The target is a DUF1904 domain-containing protein from unclassified Gammaproteobacteria.

Target sequence: MSKFIATIQQGHNADDLREHLAKGLQNIAIESFGKEAANSEVKWKVIPKSFAWTAGKPSRTSALICVVPEDLEFETRAKFMAQINDYWVGQTGANPNELLIFTLNNGY

Starting nanobody, numbered sequentially along the chain: QVQLVESGGGLVQAEGSLRLSCLVSGDIGNFYAMGWYRQAPGKQREFVARIFYDGETEYADSVRGRFTISKDNSKKTLYLQMGSLQPEDTAVYYCRLLYGDSYWGQGTQVTVSS

Structure prediction before any mutation:
């Protein structure tokens, strides 16, 4: 079962950094949730440019959906999401205004 | 507005060394990654080395141990120190900046004679 779903648009810098990014996302998950997260996988979805819209018009937005443990403390969730954001932006050079991060309960 | 200019290429004998430079001009922030790619005649462009904003590095297996990537943030310059060069390293070397979009330089030729 995937623990991350990364939806990016064709040509995004992340597309040729997949293995590197997957390792970093795994490490953040392990730091946040423990060794059971070592089996986290990233499912990649690449969509054509302009197939994502924001505010009624095409945008460059990417989305990360992260499956996190049930009953996660608010502060742990917030720290995890901030670490994911900072890592992704720092590694890819992505504009932070063009990244959406979602957490879904129901894992680990 | 962002431009990349490579330099330092040339002709060198096998087992020799070269240092490539890539100057970034234009207004960029602090969160970026940079890398080197190469394209030999008749082949597709391939990854050589990259350095991330936090200083972490990655290398293609074919150059690991022989090439060293580094950057000087104050000069906005990326370097590739190439050692133990072999004829198979002959290619046009391109600098790449990952900052929003990707930016590419025009390339610098490296030719390694046997």
């Amino acid at each position: 079962m995937s623990k991350f779903i990364a939806t990016i648009q064709q040509g995004h810098n992340a597309d040729d950094l997949r293995e590197h990014l997957a390792k970093g996302l795994q490490n953040i998950a392990i730091e946040s949730f423990g060794k059971e997260a070592a089996n986290s996988e990233v499912k990649w979805k690449v969509i054509p440019k302009s197939f994502a819209w924001t505010a009624g018009k095409p945008s460059r937005t990417s989305a990360l959906i992260c499956v996190v443990p049930e009953d996660l403390e608010f502060e742990t969730r917030a720290k995890f999401m901030a670490q994911i954001n900072d890592y992704w932006v720092g590694q890819t050079g992505a504009n932070p205004n063009e990244l959406l991060i979602f957490t879904l309960n129901n894992g680990y | 507005q962002v431009q990349l200019v490579e330099s330092g290429g040339g002709l060198v004998q096998a087992e020799g060394s070269l240092r490539l430079s890539c100057l970034v001009s234009g207004d960029i922030g602090n969160f970026y990654a940079m890398g080197w790619y190469r394209q030999a005649p008749g082949k597709q462009r391939e990854f050589v080395a990259r350095i991330f904003y936090d200083g972490e590095t990655e290398y293609a297996d074919s150059v690991r141990g022989r090439f060293t990537i580094s950057k000087d943030n104050s000069k906005k310059t990326l370097y590739l120190q190439m050692g133990s060069l072999q004829p198979e390293d002959t290619a046009v070397y391109y600098c790449r900046l990952l900052y929003g979009d990707s930016y590419w330089g025009q390339g610098t030729q490296v030719t390694v004679s046997s």

All structures and binding outcomes here are computed, and none is measured.

The first trial, A33V, is predicted to diminish binding. The binder's Ala33, in CDR1, only grazes target Gln91, and with the larger valine the model cannot place the nanobody reliably. That faint contact does not explain the loss. The starting sequence remains the template, the design on which the next trial builds.

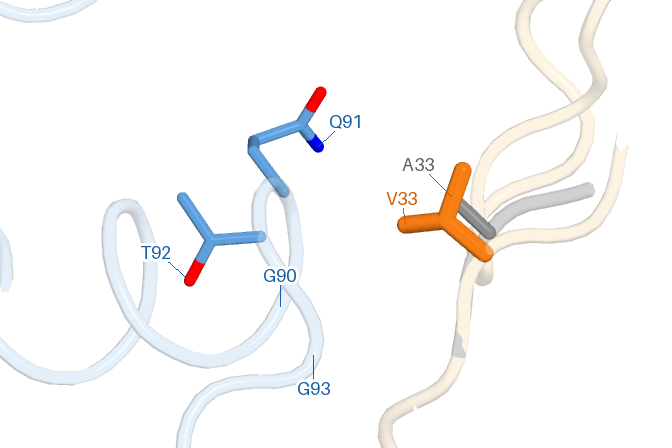
A33V is shown with the old side chain in gray, the new one in orange, and target Gly90, Gln91, Thr92 and Gly93 in blue. Each close-up shows one of several predicted models, with close polar atoms joined by dashes; the text counts only contacts that most of the models share.

Y53I, in CDR2, comes out ahead in the prediction and enters the template. Isoleucine rests against target Gly90 as tyrosine does, so the ring appears dispensable. Elsewhere, binder Tyr32 gains packing against target Gly93, while binder Glu58 loses its hydrogen bond and packing with target His20. The smaller side chain may let the nanobody settle differently.

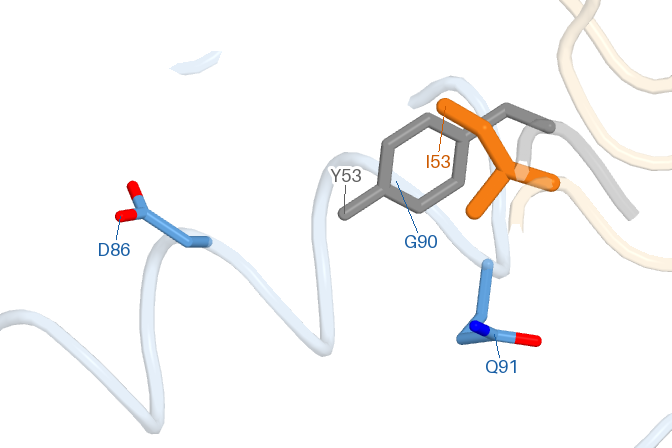
Y53I is shown beside target Asp86, Gly90 and Gln91.

With A33H+Y99S+D101H, the nanobody is far less likely to bind, by the model. Ala33 and CDR3's Tyr99 only brush the target, but Asp101, also in CDR3, forms a salt bridge with target Arg60. The variant has no dependable structure in the complex. Losing the negative charge is a plausible cause, though the three mutations cannot be separated.

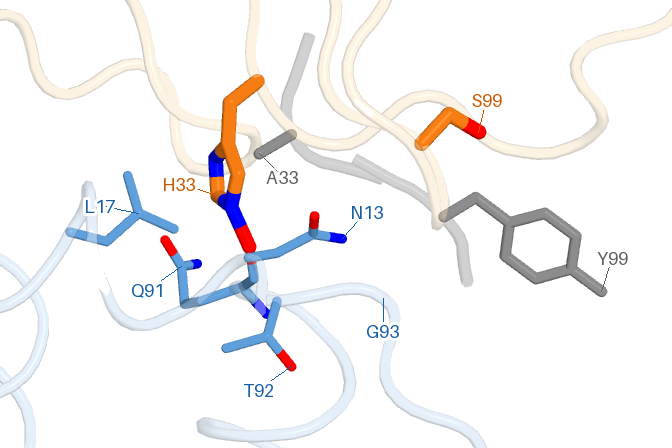
A33H and Y99S appear with target Asn13, Leu17, Gln91, Thr92 and Gly93.

F52Y+L98F is computed to be favorable, and both mutations are kept. In CDR2, Tyr52 retains phenylalanine's packing against target Leu17 and His20 but gives up Gln91. In CDR3, Phe98 lies against target Asn13 and Leu17, as leucine does. Its broader ring may cover this helical surface better, but either mutation could supply the gain.

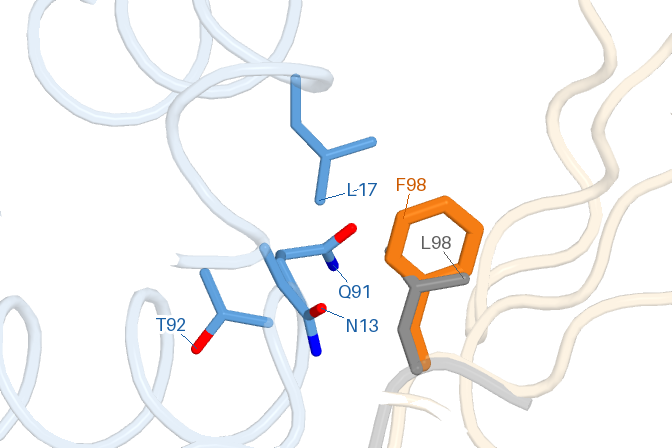
L98F is shown among target Asn13, Leu17, Gln91 and Thr92.

E58K leaves predicted binding about the same. Binder Glu58 has no consistent partner in the template, whereas lysine forms a salt bridge with target Glu19. Binder Asp54 also gains a hydrogen bond to target His20, and binder Glu56 packs against that histidine. The cost of stripping water from charged groups may offset these contacts. The template keeps Glu58.

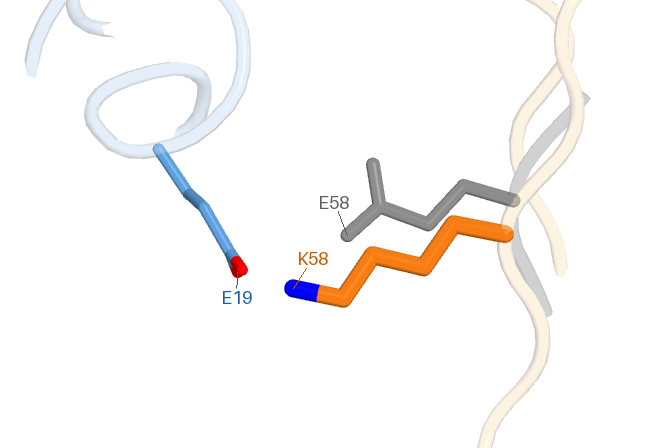
E58K is shown with target Glu19.

I53L+D101L is expected to give a much weaker binder. Binder Ile53 now only skims target Gly90 and Gln91, while Asp101 pairs with target Arg60. Leucine cannot replace that salt bridge, and the model finds no convincing binding mode. Suspicion falls on Asp101 again, although I53L may contribute.

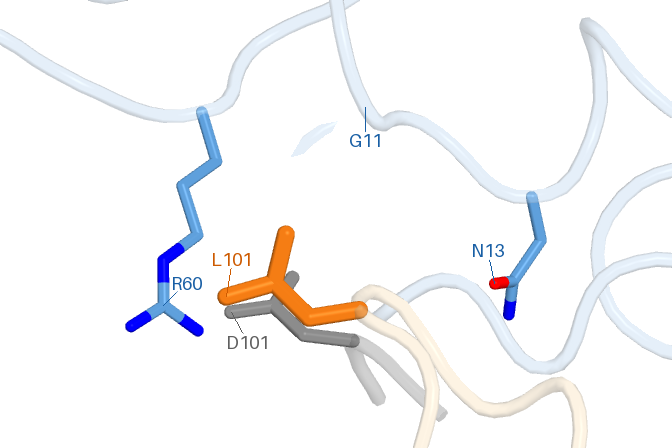
D101L appears with target Gly11, Asn13 and Arg60.

A33V, tried on the current template, is predicted to boost binding and is carried forward. Valine turns alanine's glancing contact with target Gln91 into packing, and binder Ile53 now packs there too. The same mutation is unfavorable in the starting sequence, so the intervening changes at binder positions 52, 53 and 98 presumably create a fit that accommodates the extra methyl groups.

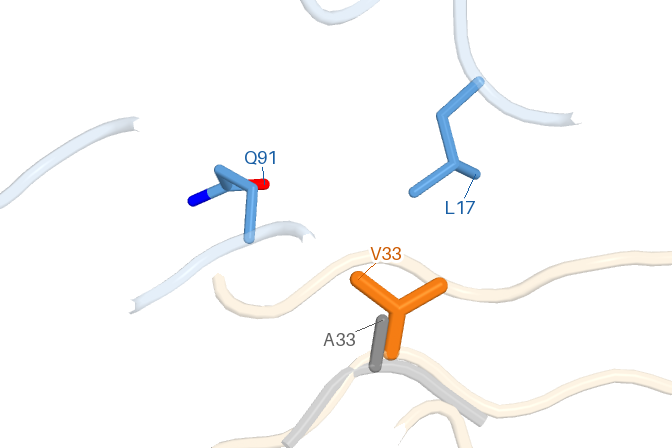
A33V is shown beside target Leu17 and Gln91.

R50N comes out far behind in the prediction and is set aside. Arg50, in CDR2, lies against target Leu17, and with asparagine the nanobody's placement becomes uncertain. Arginine's long chain can cover a hydrophobic neighbor that asparagine struggles to reach, and this template seems to depend on that support.

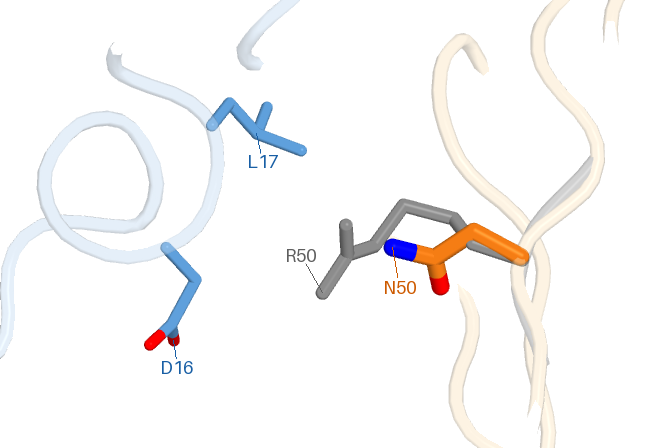
R50N, overlaid on the template's pose, is shown with target Asp16 and Leu17.

Y99S+D101T is computed to be strongly unfavorable. Binder Tyr99 has only light contact with target Asn13 and Gly93, whereas Asp101 holds the salt bridge to target Arg60. No reliable complex emerges. Threonine is polar but uncharged, so polarity alone may not suffice opposite Arg60, though losing the tyrosine ring could also matter.

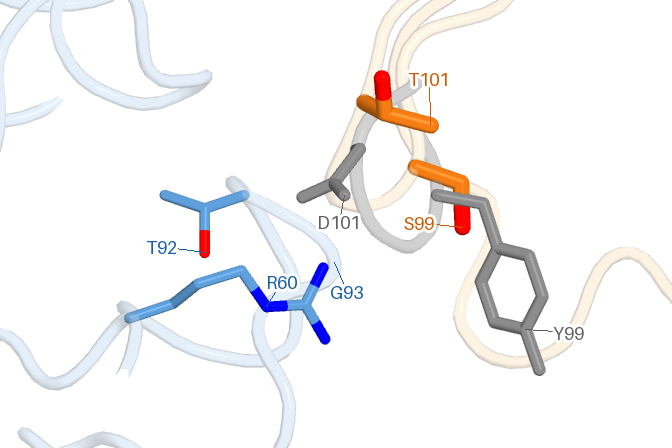
Y99S and D101T appear with target Arg60, Thr92 and Gly93.

F98W+G100L is predicted to diminish binding sharply. In the template, Phe98 sits against target Asn13 and Leu17, and the backbone of Gly100 hydrogen bonds to target Asn13 and to the backbone of target Gly93. Both mutations add bulk to this closely engaged part of CDR3, and the model no longer settles on an arrangement. Crowding is a reasonable guess.

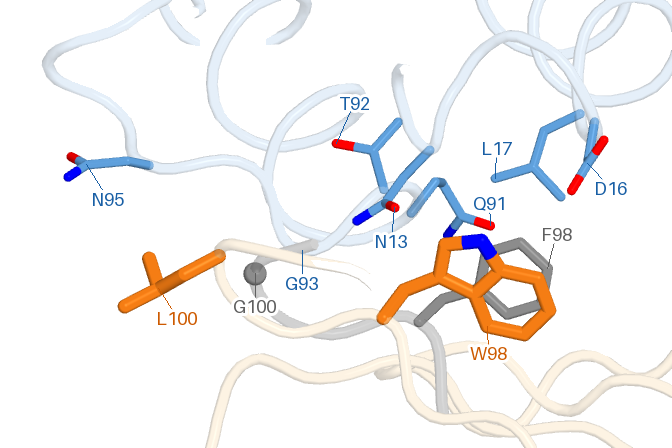
F98W and G100L are shown with target residues including Asn13, Leu17, Gly93 and Asn95.

R50N+E58K+G100L is expected to make a stronger binder and becomes the template. Binder Asn50 gives up arginine's packing and merely grazes target Asp16 and Leu17. Binder Glu58, which in the outgoing template lies near the like charge of target Glu19, becomes a lysine that bridges to it. Leu100 preserves glycine's backbone hydrogen bonds, and binder Arg96 gains packing against target Alanine-adjacent Asp16.

Alone, R50N is very unfavorable and E58K is neutral on an earlier template, so single results do not simply add up. The new charge pair may compensate for the lost packing, but no one mutation can take the credit. Because leucine is tolerated here, tryptophan becomes the likelier culprit in the preceding trial.

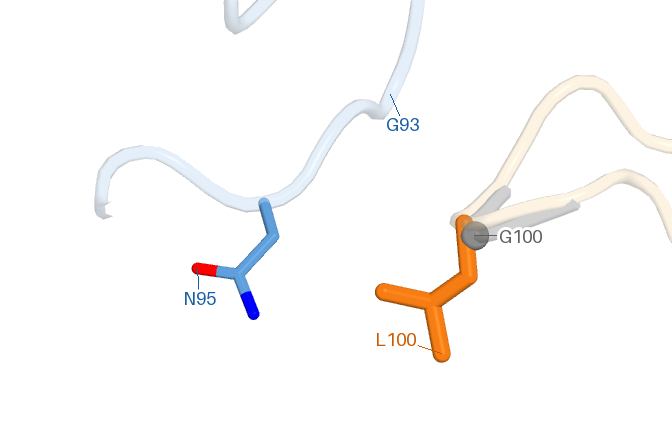
G100L is shown beside target Gly93 and Asn95.

By the model, K58P+R96L+F98E is much less likely to bind. It removes the salt bridge from binder Lys58 to target Glu19, along with CDR3's Arg96, which hydrogen bonds to target Asn13 and both packs and pairs with target Asp16. It also replaces the Phe98 ring with a charge beside hydrophobic target Leu17. Any of these could account for the lack of a well-defined complex.

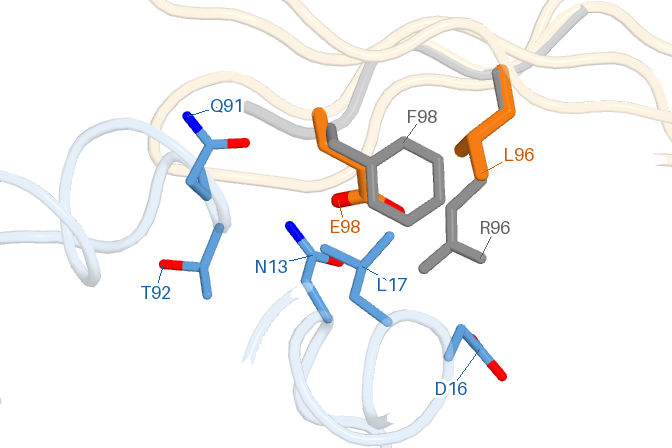
F98E and R96L, overlaid on the template's pose, appear with target residues including Asn13, Asp16 and Leu17.

R96L+L100V falls far behind in the prediction, with no trustworthy placement. Leucine at binder position 96 can reproduce neither arginine's salt bridge to target Asp16 nor its side-chain hydrogen bonding. Binder Leu100 bonds through its backbone, which valine also has, so the arginine is the likelier loss. Valine's branching near the backbone could still disturb the loop.

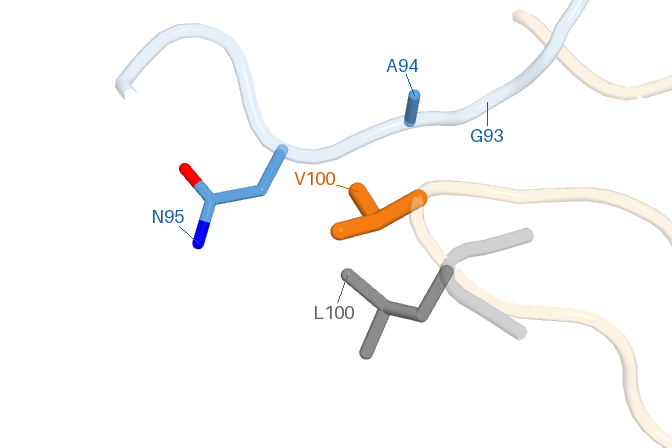
L100V, overlaid on the template's pose, is shown with target Gly93, Ala94 and Asn95.

L100M is computed to be roughly neutral. Methionine keeps the backbone hydrogen bonds to target Asn13 and Gly93 and adds packing against target Asn95. The added contact brings no clear benefit, and leucine stays.

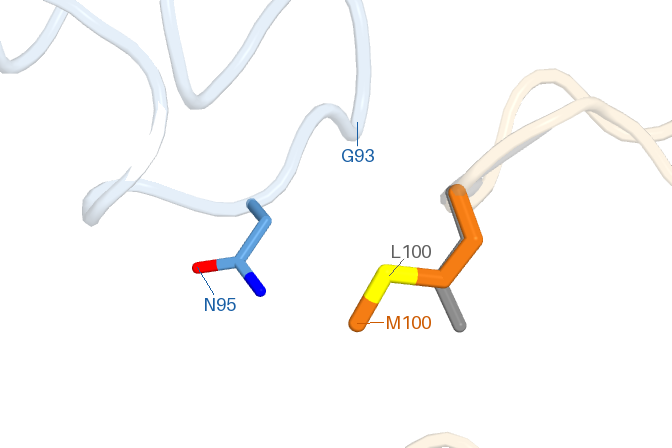
L100M is shown beside target Gly93 and Asn95.

A far weaker binder is expected from R96N+F98R. Asparagine lacks the reach and charge with which binder Arg96 engages target Asp16, and Arg98 puts a charge where phenylalanine meets target Asn13 and Leu17. The model cannot position this variant with confidence. A nearby arginine evidently does not rescue the combined loss.

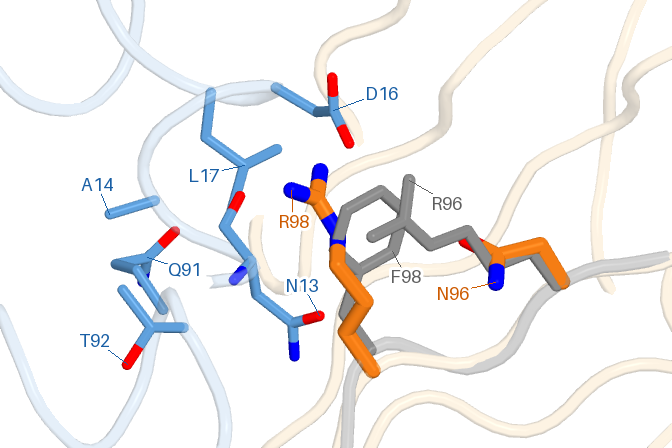
F98R and R96N, overlaid on the template's pose, appear with target residues including Asn13, Asp16 and Leu17.

E56D+L100D comes out level in the prediction and is not adopted. Shortening Glu56 in CDR2 removes a marginal contact with target Lys23. Binder Asp100 retains the backbone hydrogen bonds and adds a salt bridge to target Arg60. The mutations could offset each other, but together with L100M the result suggests that the backbone matters most at position 100.

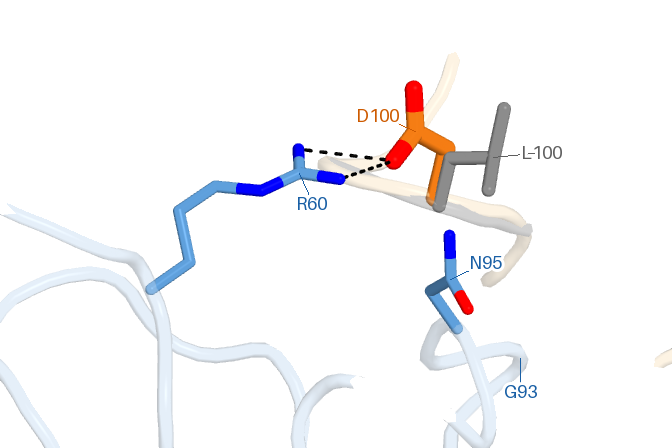
L100D is shown with target Arg60, Gly93 and Asn95.

I53T is predicted neither to boost nor to diminish binding appreciably. Threonine, branched like isoleucine, keeps the packing against target Gln91 and adds a hydrogen bond to it. That bond may only replace one made with water. The template keeps Ile53.

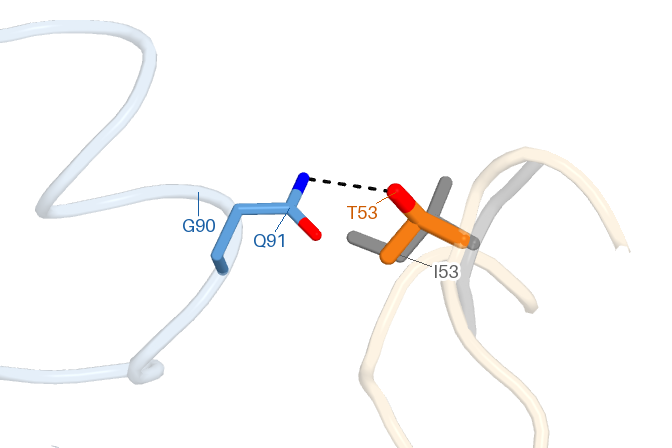
I53T is shown beside target Gly90 and Gln91.

The best design overall carries A33V+R50N+F52Y+Y53I+E58K+L98F+G100L. It has a confidently modelled interface and is expected to be a much stronger binder than the starting nanobody.

Final sequence: QVQLVESGGGLVQAEGSLRLSCLVSGDIGNFYVMGWYRQAPGKQREFVANIYIDGETKYADSVRGRFTISKDNSKKTLYLQMGSLQPEDTAVYYCRLFYLDSYWGQGTQVTVSS

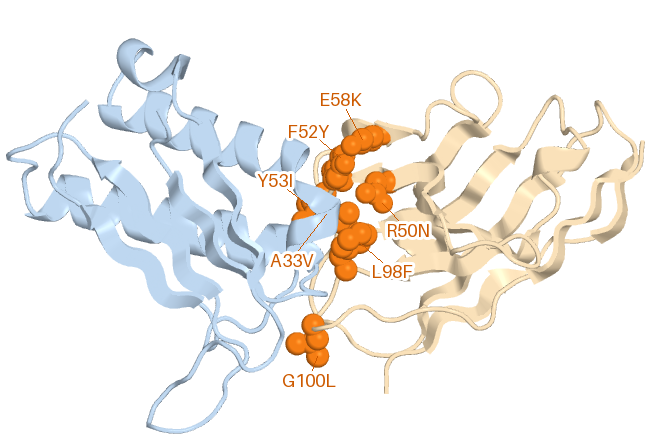
The whole final complex is shown with the target in pale blue, the binder in pale orange, and the side chains that differ from the start as orange spheres.

The predictions favor a binder anchored through CDR3. It presents a positive Arg96 to target Asp16, a negative Asp101 to target Arg60, and the hydrophobic ring of Phe98 to target Asn13 and Leu17. Binder Ser102 hydrogen bonds to target Asn13, while the backbone at position 100 bonds to target Asn13 and Gly93 whether it carries glycine, leucine, methionine or aspartate.

Around this core, the favored binder sets aromatic Tyr32 against target Gly93 and Tyr52 against target His20. It meets target Gln91 with compact branched side chains, valine at 33 and isoleucine or threonine at 53, and faces target Glu19 with Lys58.

The predictions argue against removing the charges at binder positions 96 and 101 or placing a charged residue or tryptophan at 98, although all of that evidence comes from combined mutations. Extra contacts at 53 and 100 bring no evident gain. Val33 and Asn50 belong to improved designs only in the company of other mutations, so they need reassessing whenever the template changes.